# Refining a minibinder against ribonuclease VapC

The target is a VapC ribonuclease from the Microgenomates group, possibly a single domain of the full protein. The site is a largely helical surface on which acidic and basic side chains surround a few hydrophobic ones.

Target sequence: MDKFLIDSDIIIWYLKGRDKEVQLLEELSRKGELFTSVVTIAEIRAGLTKDAKKIIRELKNIFKPLDITEEIAELTGEFKQKYKLDIADMFIAATAVVNKLTLVTYNKKHFSMPQIKLYSVSTPR

Starting binder, 74 residues: MKLTKKEKKEKEEYKEKVAHIKFNTQLSKFLKKEGISLEDYLSSDDEDEKAELMKKFKESDIFKELQEKLKELN

Predicted complex (target, then binder):
Amino acid sequence: MDKFLIDSDIIIWYLKGRDKEVQLLEELSRKGELFTSVVTIAEIRAGLTKDAKKIIRELKNIFKPLDITEEIAELTGEFKQKYKLDIADMFIAATAVVNKLTLVTYNKKHFSMPQIKLYSVSTPR
Amino acid sequence: MKLTKKEKKEKEEYKEKVAHIKFNTQLSKFLKKEGISLEDYLSSDDEDEKAELMKKFKESDIFKELQEKLKELN
Repeated sequence: MDKFLIDSDIIIWYLKGRDKEVQLLEELSRKGELFTSVVTIAEIRAGLTKDAKKIIRELKNIFKPLDITEEIAELTGEFKQKYKLDIADMFIAATAVVNKLTLVTYNKKHFSMPQIKLYSVSTPR
Repeated sequence: MKLTKKEKKEKEEYKEKVAHIKFNTQLSKFLKKEGISLEDYLSSDDEDEKAELMKKFKESDIFKELQEKLKELN
């Protein structure tokens, strides 16, 4: 059974009801467990204007949130130094590597590390 | 197959999450036809409107499809 780490952009579009992401997440849920990072939760919360508690509670019914551990934080720093990309993306990358998850993201260019397993997502037709 | 007590609990929790996302998939499809995002529905404080929408959803053909899908998860 697979384990998937879902990037914030996918969850945001899911909440807006876009068909691609709604169908993608249902498909992935049949293949394995869905995870998210507390970094992603922070990004989603930052974009919410009303009743964020209800939204965050619903996300926890779908995704298992993963904390930033010391091991993840140290690996994030290593990735930031080597790749010089946005630190939030480096936290996501480190979370996927440490927890041995397949990362689901549209932003493949930011996740070129050989240690990362990327899920092949279909582009919009 | 010999699952531990912990593994049996984890498998049931996984099944519950799959059922939950299938429910949300159909609900999102229904709400879209009503011009409402899943986010707007979930964040709304208008409990009377949410109850009326849920009643309409449960009467819809979209919900009938969900019931068939959920029987397959057993």

The binder lays helix 1 along target Val22, Leu25, Glu26, Ser29 and Ile62, while helix 2 and the loop after it reach target Leu15, Lys54 and Ile55. Every structure and binding effect described here is inferred by computation, not observed in an experiment.

Each step makes one or more replacements in the reference, meaning the best design so far. Replacements always refer to the binder. Both chains have a Tyr14, so watch which one is meant.

## The flanks of the interface

Step 1 makes Y14D+K32S+L42R, and predicted affinity sinks far below the reference. In the starting design, binder Tyr14 rests against target Met1, Gly32 and Glu33 and hydrogen bonds to the backbone of target Ser29. Binder Lys32 pairs with target Asp19, and binder Leu42 touches target Ile55 and Glu58. The variant cannot be placed reliably, so its contacts are unknown and no single replacement can be blamed. The starting design remains the reference.

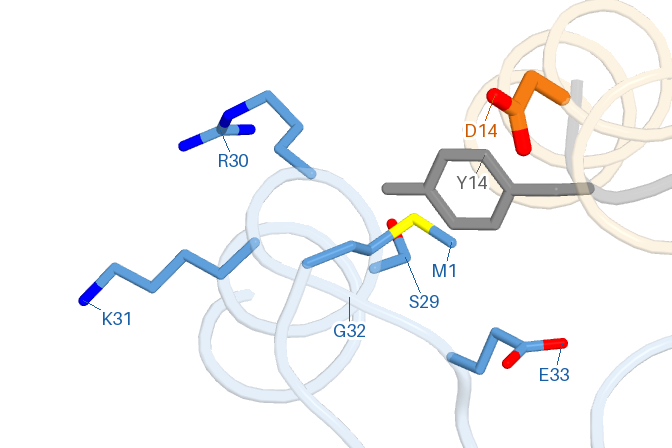
Y14D laid onto the earlier design's pose near target Met1, Ser29, Gly32 and Glu33, with the old side chain gray, the new one orange and target residues blue. Throughout, dashed lines are the polar contacts of just the one model drawn; a bond that most other predictions lack is treated as absent in the text.

Step 2 introduces S43E+D45K, and the computed verdict is destabilizing for binding. Binder Glu43 keeps the serine's contact with target Ile55 and adds target Lys50. Binder Lys45 removes a like-charge encounter with target Asp51, but gives up the aspartate's salt bridge to target Lys54. That bridge may be worth more than the repulsion costs. The pair is dropped.

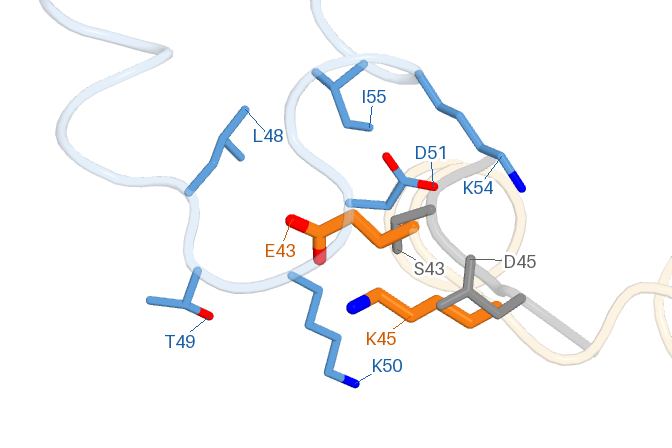
S43E+D45K beside target Lys50, Asp51, Lys54 and Ile55.

Step 3, K29R, is predicted to disfavor binding. Neither lysine nor arginine holds a lasting target contact here, and the only addition is binder Lys17 touching target Ile62. The contacts do not explain the decline, and the reference stands.

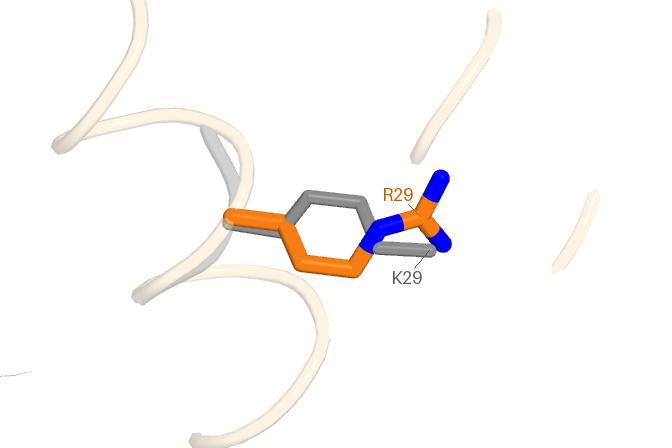
K29R, with no target residue close enough to be drawn.

## The faces toward target Glu58 and Glu26

In step 4, the H20R variant's predicted affinity stays about level with the reference. Binder His20 hydrogen bonds to target Glu58 and lies against it, Asn61 and Ile62. Arginine forms a salt bridge with Glu58 but keeps only the packing on Asn61. The charge pair plausibly just offsets the lost packing, and histidine stays.

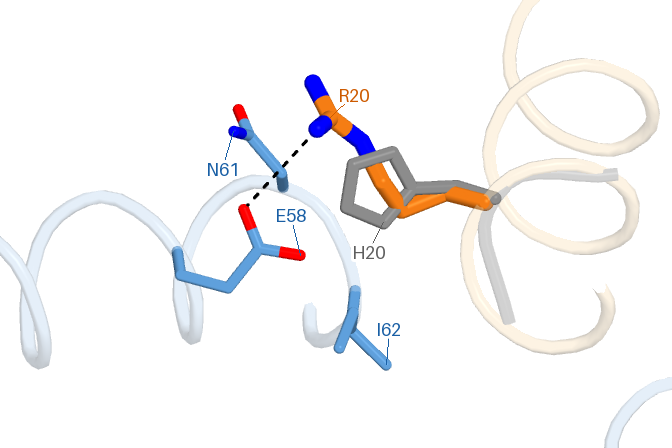
H20R beside target Glu58, Asn61 and Ile62.

Step 5 makes Y14K+K22L, which is modelled as destabilizing for binding. Of the tyrosine's partners, binder Lys14 retains only target Met1. Binder Leu22 still touches target Glu26, shedding both the salt bridge to it and the repulsion from target Arg30. Binder Lys17 also loses its hydrogen bond to the target Lys60 backbone, and binder His20 loses packing. A flexible lysine is probably a poor substitute for a broad ring, though the two effects cannot be separated. Neither replacement is kept.

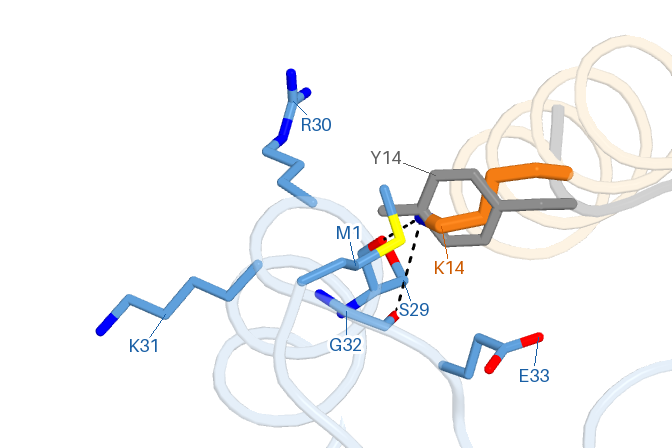
Y14K near target Met1, Ser29, Gly32 and Glu33.

Step 6, K17G+H20Y+E39D, is predicted to disfavor binding strongly, and no dependable arrangement of the complex emerges. In the reference, binder Lys17 bonds to the target Lys60 backbone, binder His20 to target Glu58, and binder Glu39 lies against target Leu15 and Ile55. Glycine removes a side chain and tends to loosen helices, tyrosine adds bulk, and aspartate shortens the reach. Any could contribute, and all are discarded.

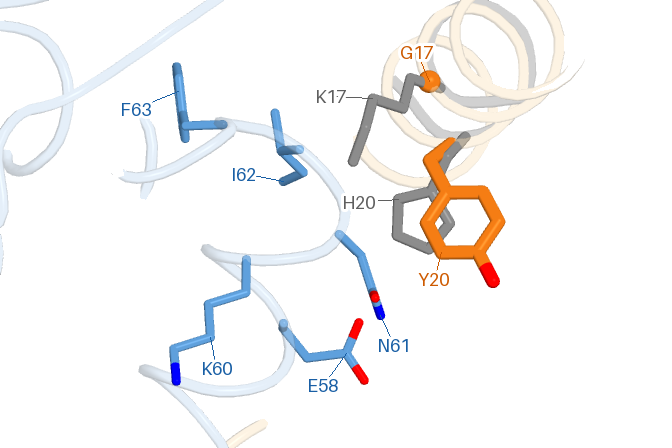
K17G+H20Y near target Glu58, Lys60, Asn61 and Ile62.

In step 7, the K22F variant's predicted affinity rises above the reference. Binder Lys22 pairs with target Glu26 but sits close to the positive target Arg30. Phenylalanine lies against both, probably because a neutral ring can cover their aliphatic stems without repelling either. Target Glu26 also picks up a hydrogen bond from binder Thr25 and contact with binder Lys69, while binder Glu72 pairs with target Arg30. This variant becomes the reference.

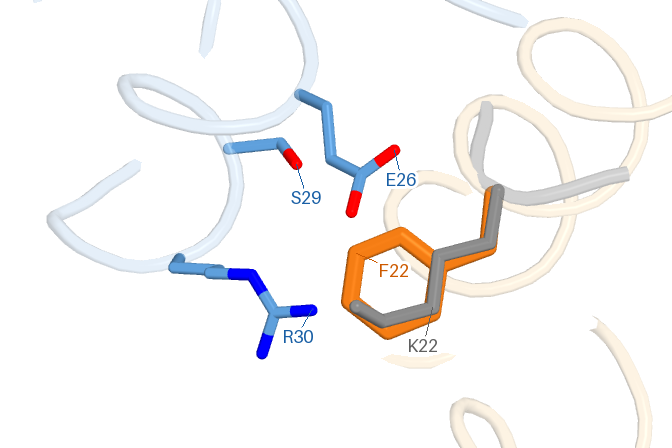
K22F beside target Glu26, Ser29 and Arg30.

Step 8 makes S43G, and the computed verdict is neutral for binding. Binder Ser43 rests on target Lys50 and Ile55, whereas glycine only grazes the surface. Binder Leu42 loses target Ile55, and binder Glu39 gains target Leu48. The serine's packing seems dispensable, but with no gain the reference is unchanged.

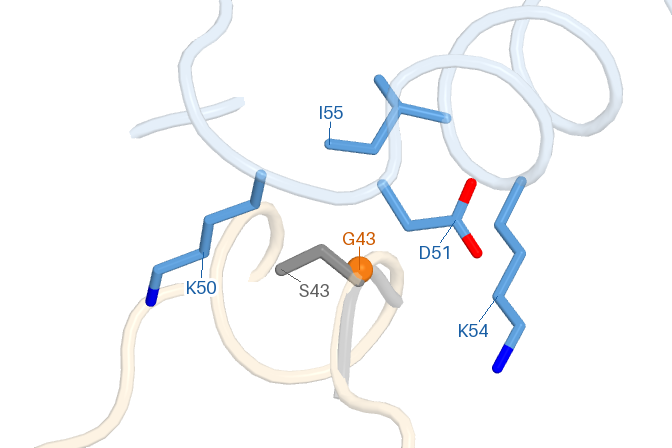
S43G near target Lys50, Asp51, Lys54 and Ile55.

Step 9, F22L+N24D+I62L, is expected to disfavor binding. Binder Leu22 reaches target Glu26 but not Arg30. Binder Asn24 hydrogen bonds to target Tyr14 and Glu58, while aspartate loses those bonds and puts a negative charge beside Glu58. Binder His20 lets go of Glu58 too. Binder position 62 has no lasting target contact either way. A new salt bridge from binder Lys29 to target Glu26 apparently fails to compensate, and the set is dropped.

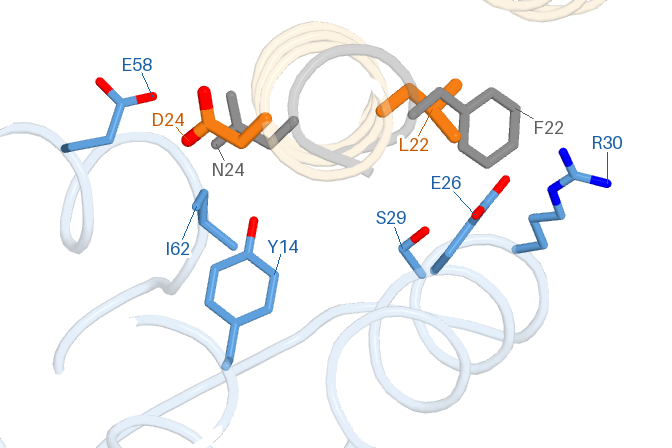
F22L+N24D among target Tyr14, Glu26, Arg30, Glu58 and Ile62.

## The middle of helix 1

In step 10, the K17R+I21L variant's predicted affinity climbs above the reference. Binder Arg17 keeps the hydrogen bond to the target Lys60 backbone and adds packing on target Ile62 and Lys64. Binder Leu21 retains target Ile62, trades target Ser29 and Leu34 for Tyr14 and Leu25, and accepts a backbone hydrogen bond from target Tyr14. Binder Thr25 now bonds to that tyrosine as well, although binder His20 loses target Glu58. The helix seems to seat better with leucine's different branching and arginine's longer reach. Both replacements are carried forward and share the credit.

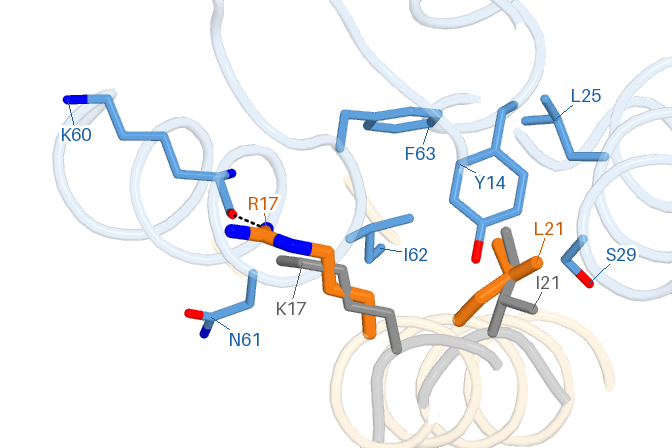
K17R+I21L among target Tyr14, Leu25, Lys60 and Ile62.

Step 11 makes R17S+L21Y+L38K, which is modelled as strongly destabilizing for binding and yields no trustworthy pose. Serine is probably too short to reproduce the contacts of binder Arg17. Tyrosine may crowd the space binder Leu21 fills, and lysine brings a charge where binder Leu38 meets the hydrophobic target Leu15. These remain possibilities, and the reference holds.

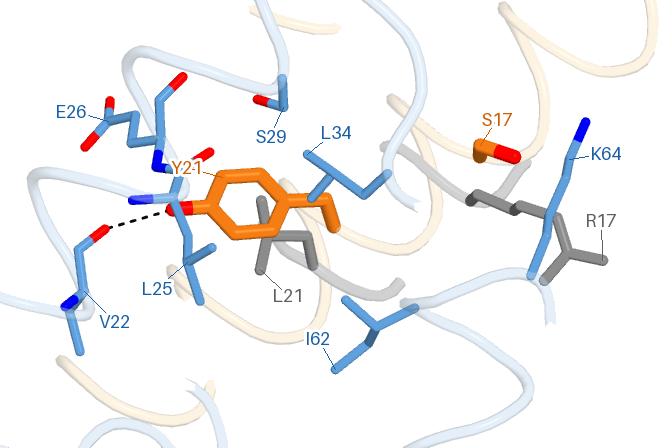
R17S+L21Y near target Leu25, Ser29, Ile62 and Lys64.

Step 12, V18Q+T25S+K29R, is predicted to favor binding. Binder Val18 only brushes target Ser29, whereas glutamine hydrogen bonds to its backbone. Binder Ser25 preserves the threonine's bonds to target Tyr14 and shifts its packing from target Val22 to Glu26. Binder Arg29 forms a salt bridge with target Glu26, while the bridge from binder Glu72 to target Arg30 disappears. Since K29R alone fared worse in step 3, its value may depend on its neighbors, or the gain may come from the other replacements. All three enter the new reference.

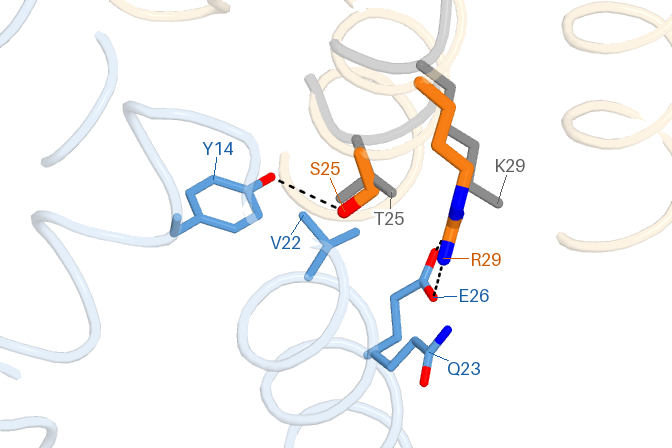
T25S+K29R beside target Tyr14, Val22 and Glu26.

## Helix 2, the C-terminus and the helix 1 face

In step 13, the L42A variant's predicted affinity falls below the reference. Binder Leu42 lies against target Glu58, while alanine loses that contact and only skims target Lys54 and Ile55. A methyl group is probably too small to fill this space, so leucine stays.

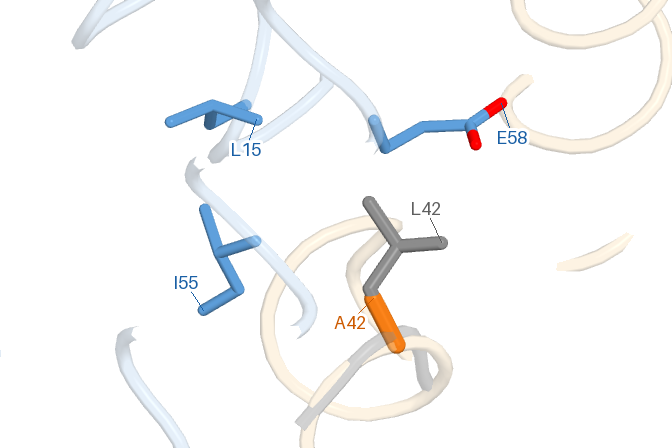
L42A near target Leu15, Ile55 and Glu58.

Step 14 introduces E10N+R17E+N24Q, and the computed verdict is strongly destabilizing for binding. In the reference, binder Arg17 bonds to the backbone of target Lys60 and Phe63 and packs along target Asn61 through Lys64. Glutamate cannot donate hydrogen bonds to backbone carbonyls and keeps only the Lys64 contact. Binder Gln24 loses target Glu58, and binder Leu21 and Ser25 lose their bonds to target Tyr14. Binder position 10 hardly meets the target in either form. The central hydrogen bond network appears to unravel, and the variant is set aside.

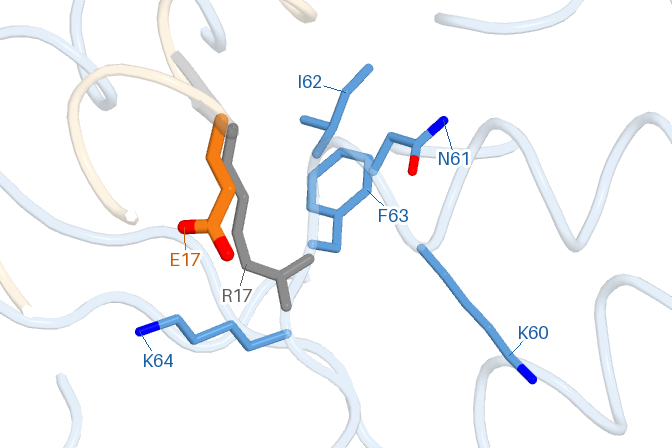
R17E beside target Lys60, Asn61, Ile62, Phe63 and Lys64.

Step 15, L73Y, is expected to disfavor binding. Binder Leu73 only grazes target Arg30, and tyrosine finds no lasting partner. The salt bridge from binder Lys69 to target Glu26 is lost, which suggests an indirect disturbance of helix 4. Leucine is retained.

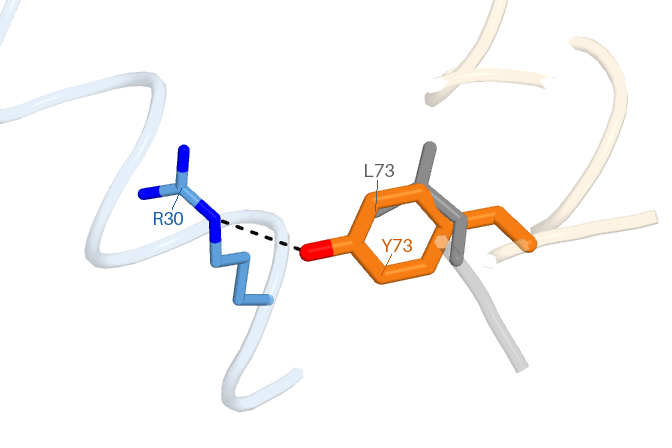
L73Y near target Arg30.

In step 16, the L21F+L42M variant's predicted affinity drops far below the reference. Binder Met42 touches target Glu58 much as leucine does. Binder Phe21 keeps the leucine's packing partners and adds target Glu26 and Ser29, yet loses the backbone bond to target Tyr14. The bonds from binder Arg17 to target Phe63 and from binder Asn24 to target Glu58 also vanish. The ring may wedge the helix out of position, though it is not tested alone. Wider contact need not mean a better fit, and the pair is dropped.

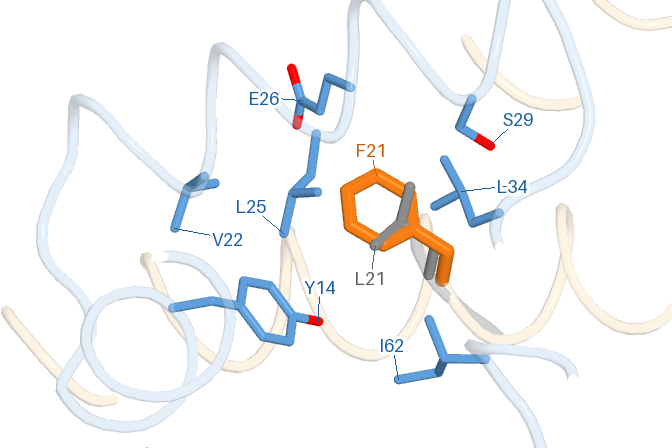
L21F among target Tyr14, Leu25, Glu26, Ser29 and Ile62.

Step 17 makes H20R+F22L+R29K, which is modelled as destabilizing for binding. Binder Arg20 gains a salt bridge to target Glu58 and broader packing. However, binder Leu22 gives up target Arg30, and binder Lys29 and Ser25 both lose target Glu26. As H20R alone was about neutral in step 4, the losses around Glu26 and Arg30 are the likelier cause. The reference is unchanged.

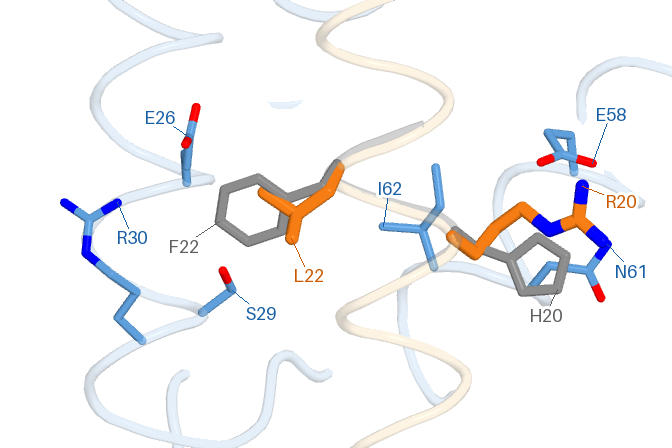
H20R+F22L near target Glu26, Arg30, Glu58, Asn61 and Ile62.

## The interface as a whole

The best design is the step 12 variant, which carries K17R+V18Q+I21L+K22F+T25S+K29R, all in helix 1. Its interface is modelled with confidence, and it is predicted to bind far better than the starting design.

Final binder: MKLTKKEKKEKEEYKERQAHLFFNSQLSRFLKKEGISLEDYLSSDDEDEKAELMKKFKESDIFKELQEKLKELN

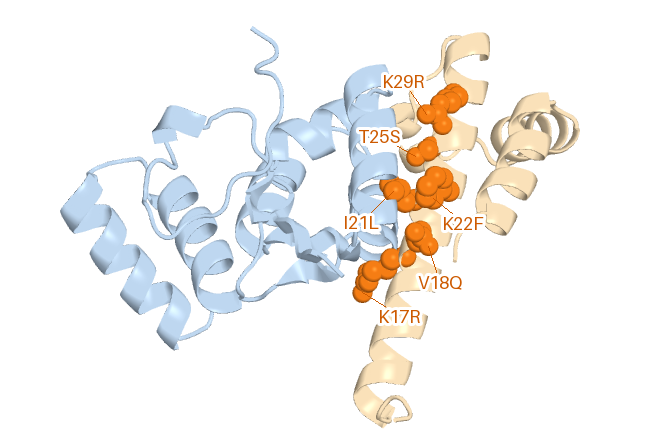
The final complex, with the target pale blue, the binder pale orange and the side chains that differ from the start as orange spheres.

The predictions favor a binder whose first helix carries the interface. At its center, they prefer leucine at binder position 21 against target Tyr14, Leu25 and Ile62, with small polar residues nearby: Asn24 for target Glu58 and Ser25 for target Tyr14. Long hydrogen bond donors, binder Arg17 and Gln18, reach the target's exposed backbone. Aromatic rings suit the edges, with binder Tyr14 over target Gly32 and Glu33, and binder Phe22 across target Glu26 and Arg30. Binder Arg29 can pair with target Glu26 in this setting, and binder Leu42 supports the interface from helix 2. Apart from Phe22 and Leu42, these preferences rest on combined replacements.

Binder positions 20 and 43 each tolerate a replacement with little predicted effect. The predictions argue against aromatic bulk at binder position 21, a short or acidic residue at 17, a charge at 14, and an acid at 24 facing target Glu58. They also discourage trimming binder Phe22 or Leu42, enlarging binder Leu73, and reversing the charge of binder Asp45 beside target Lys54.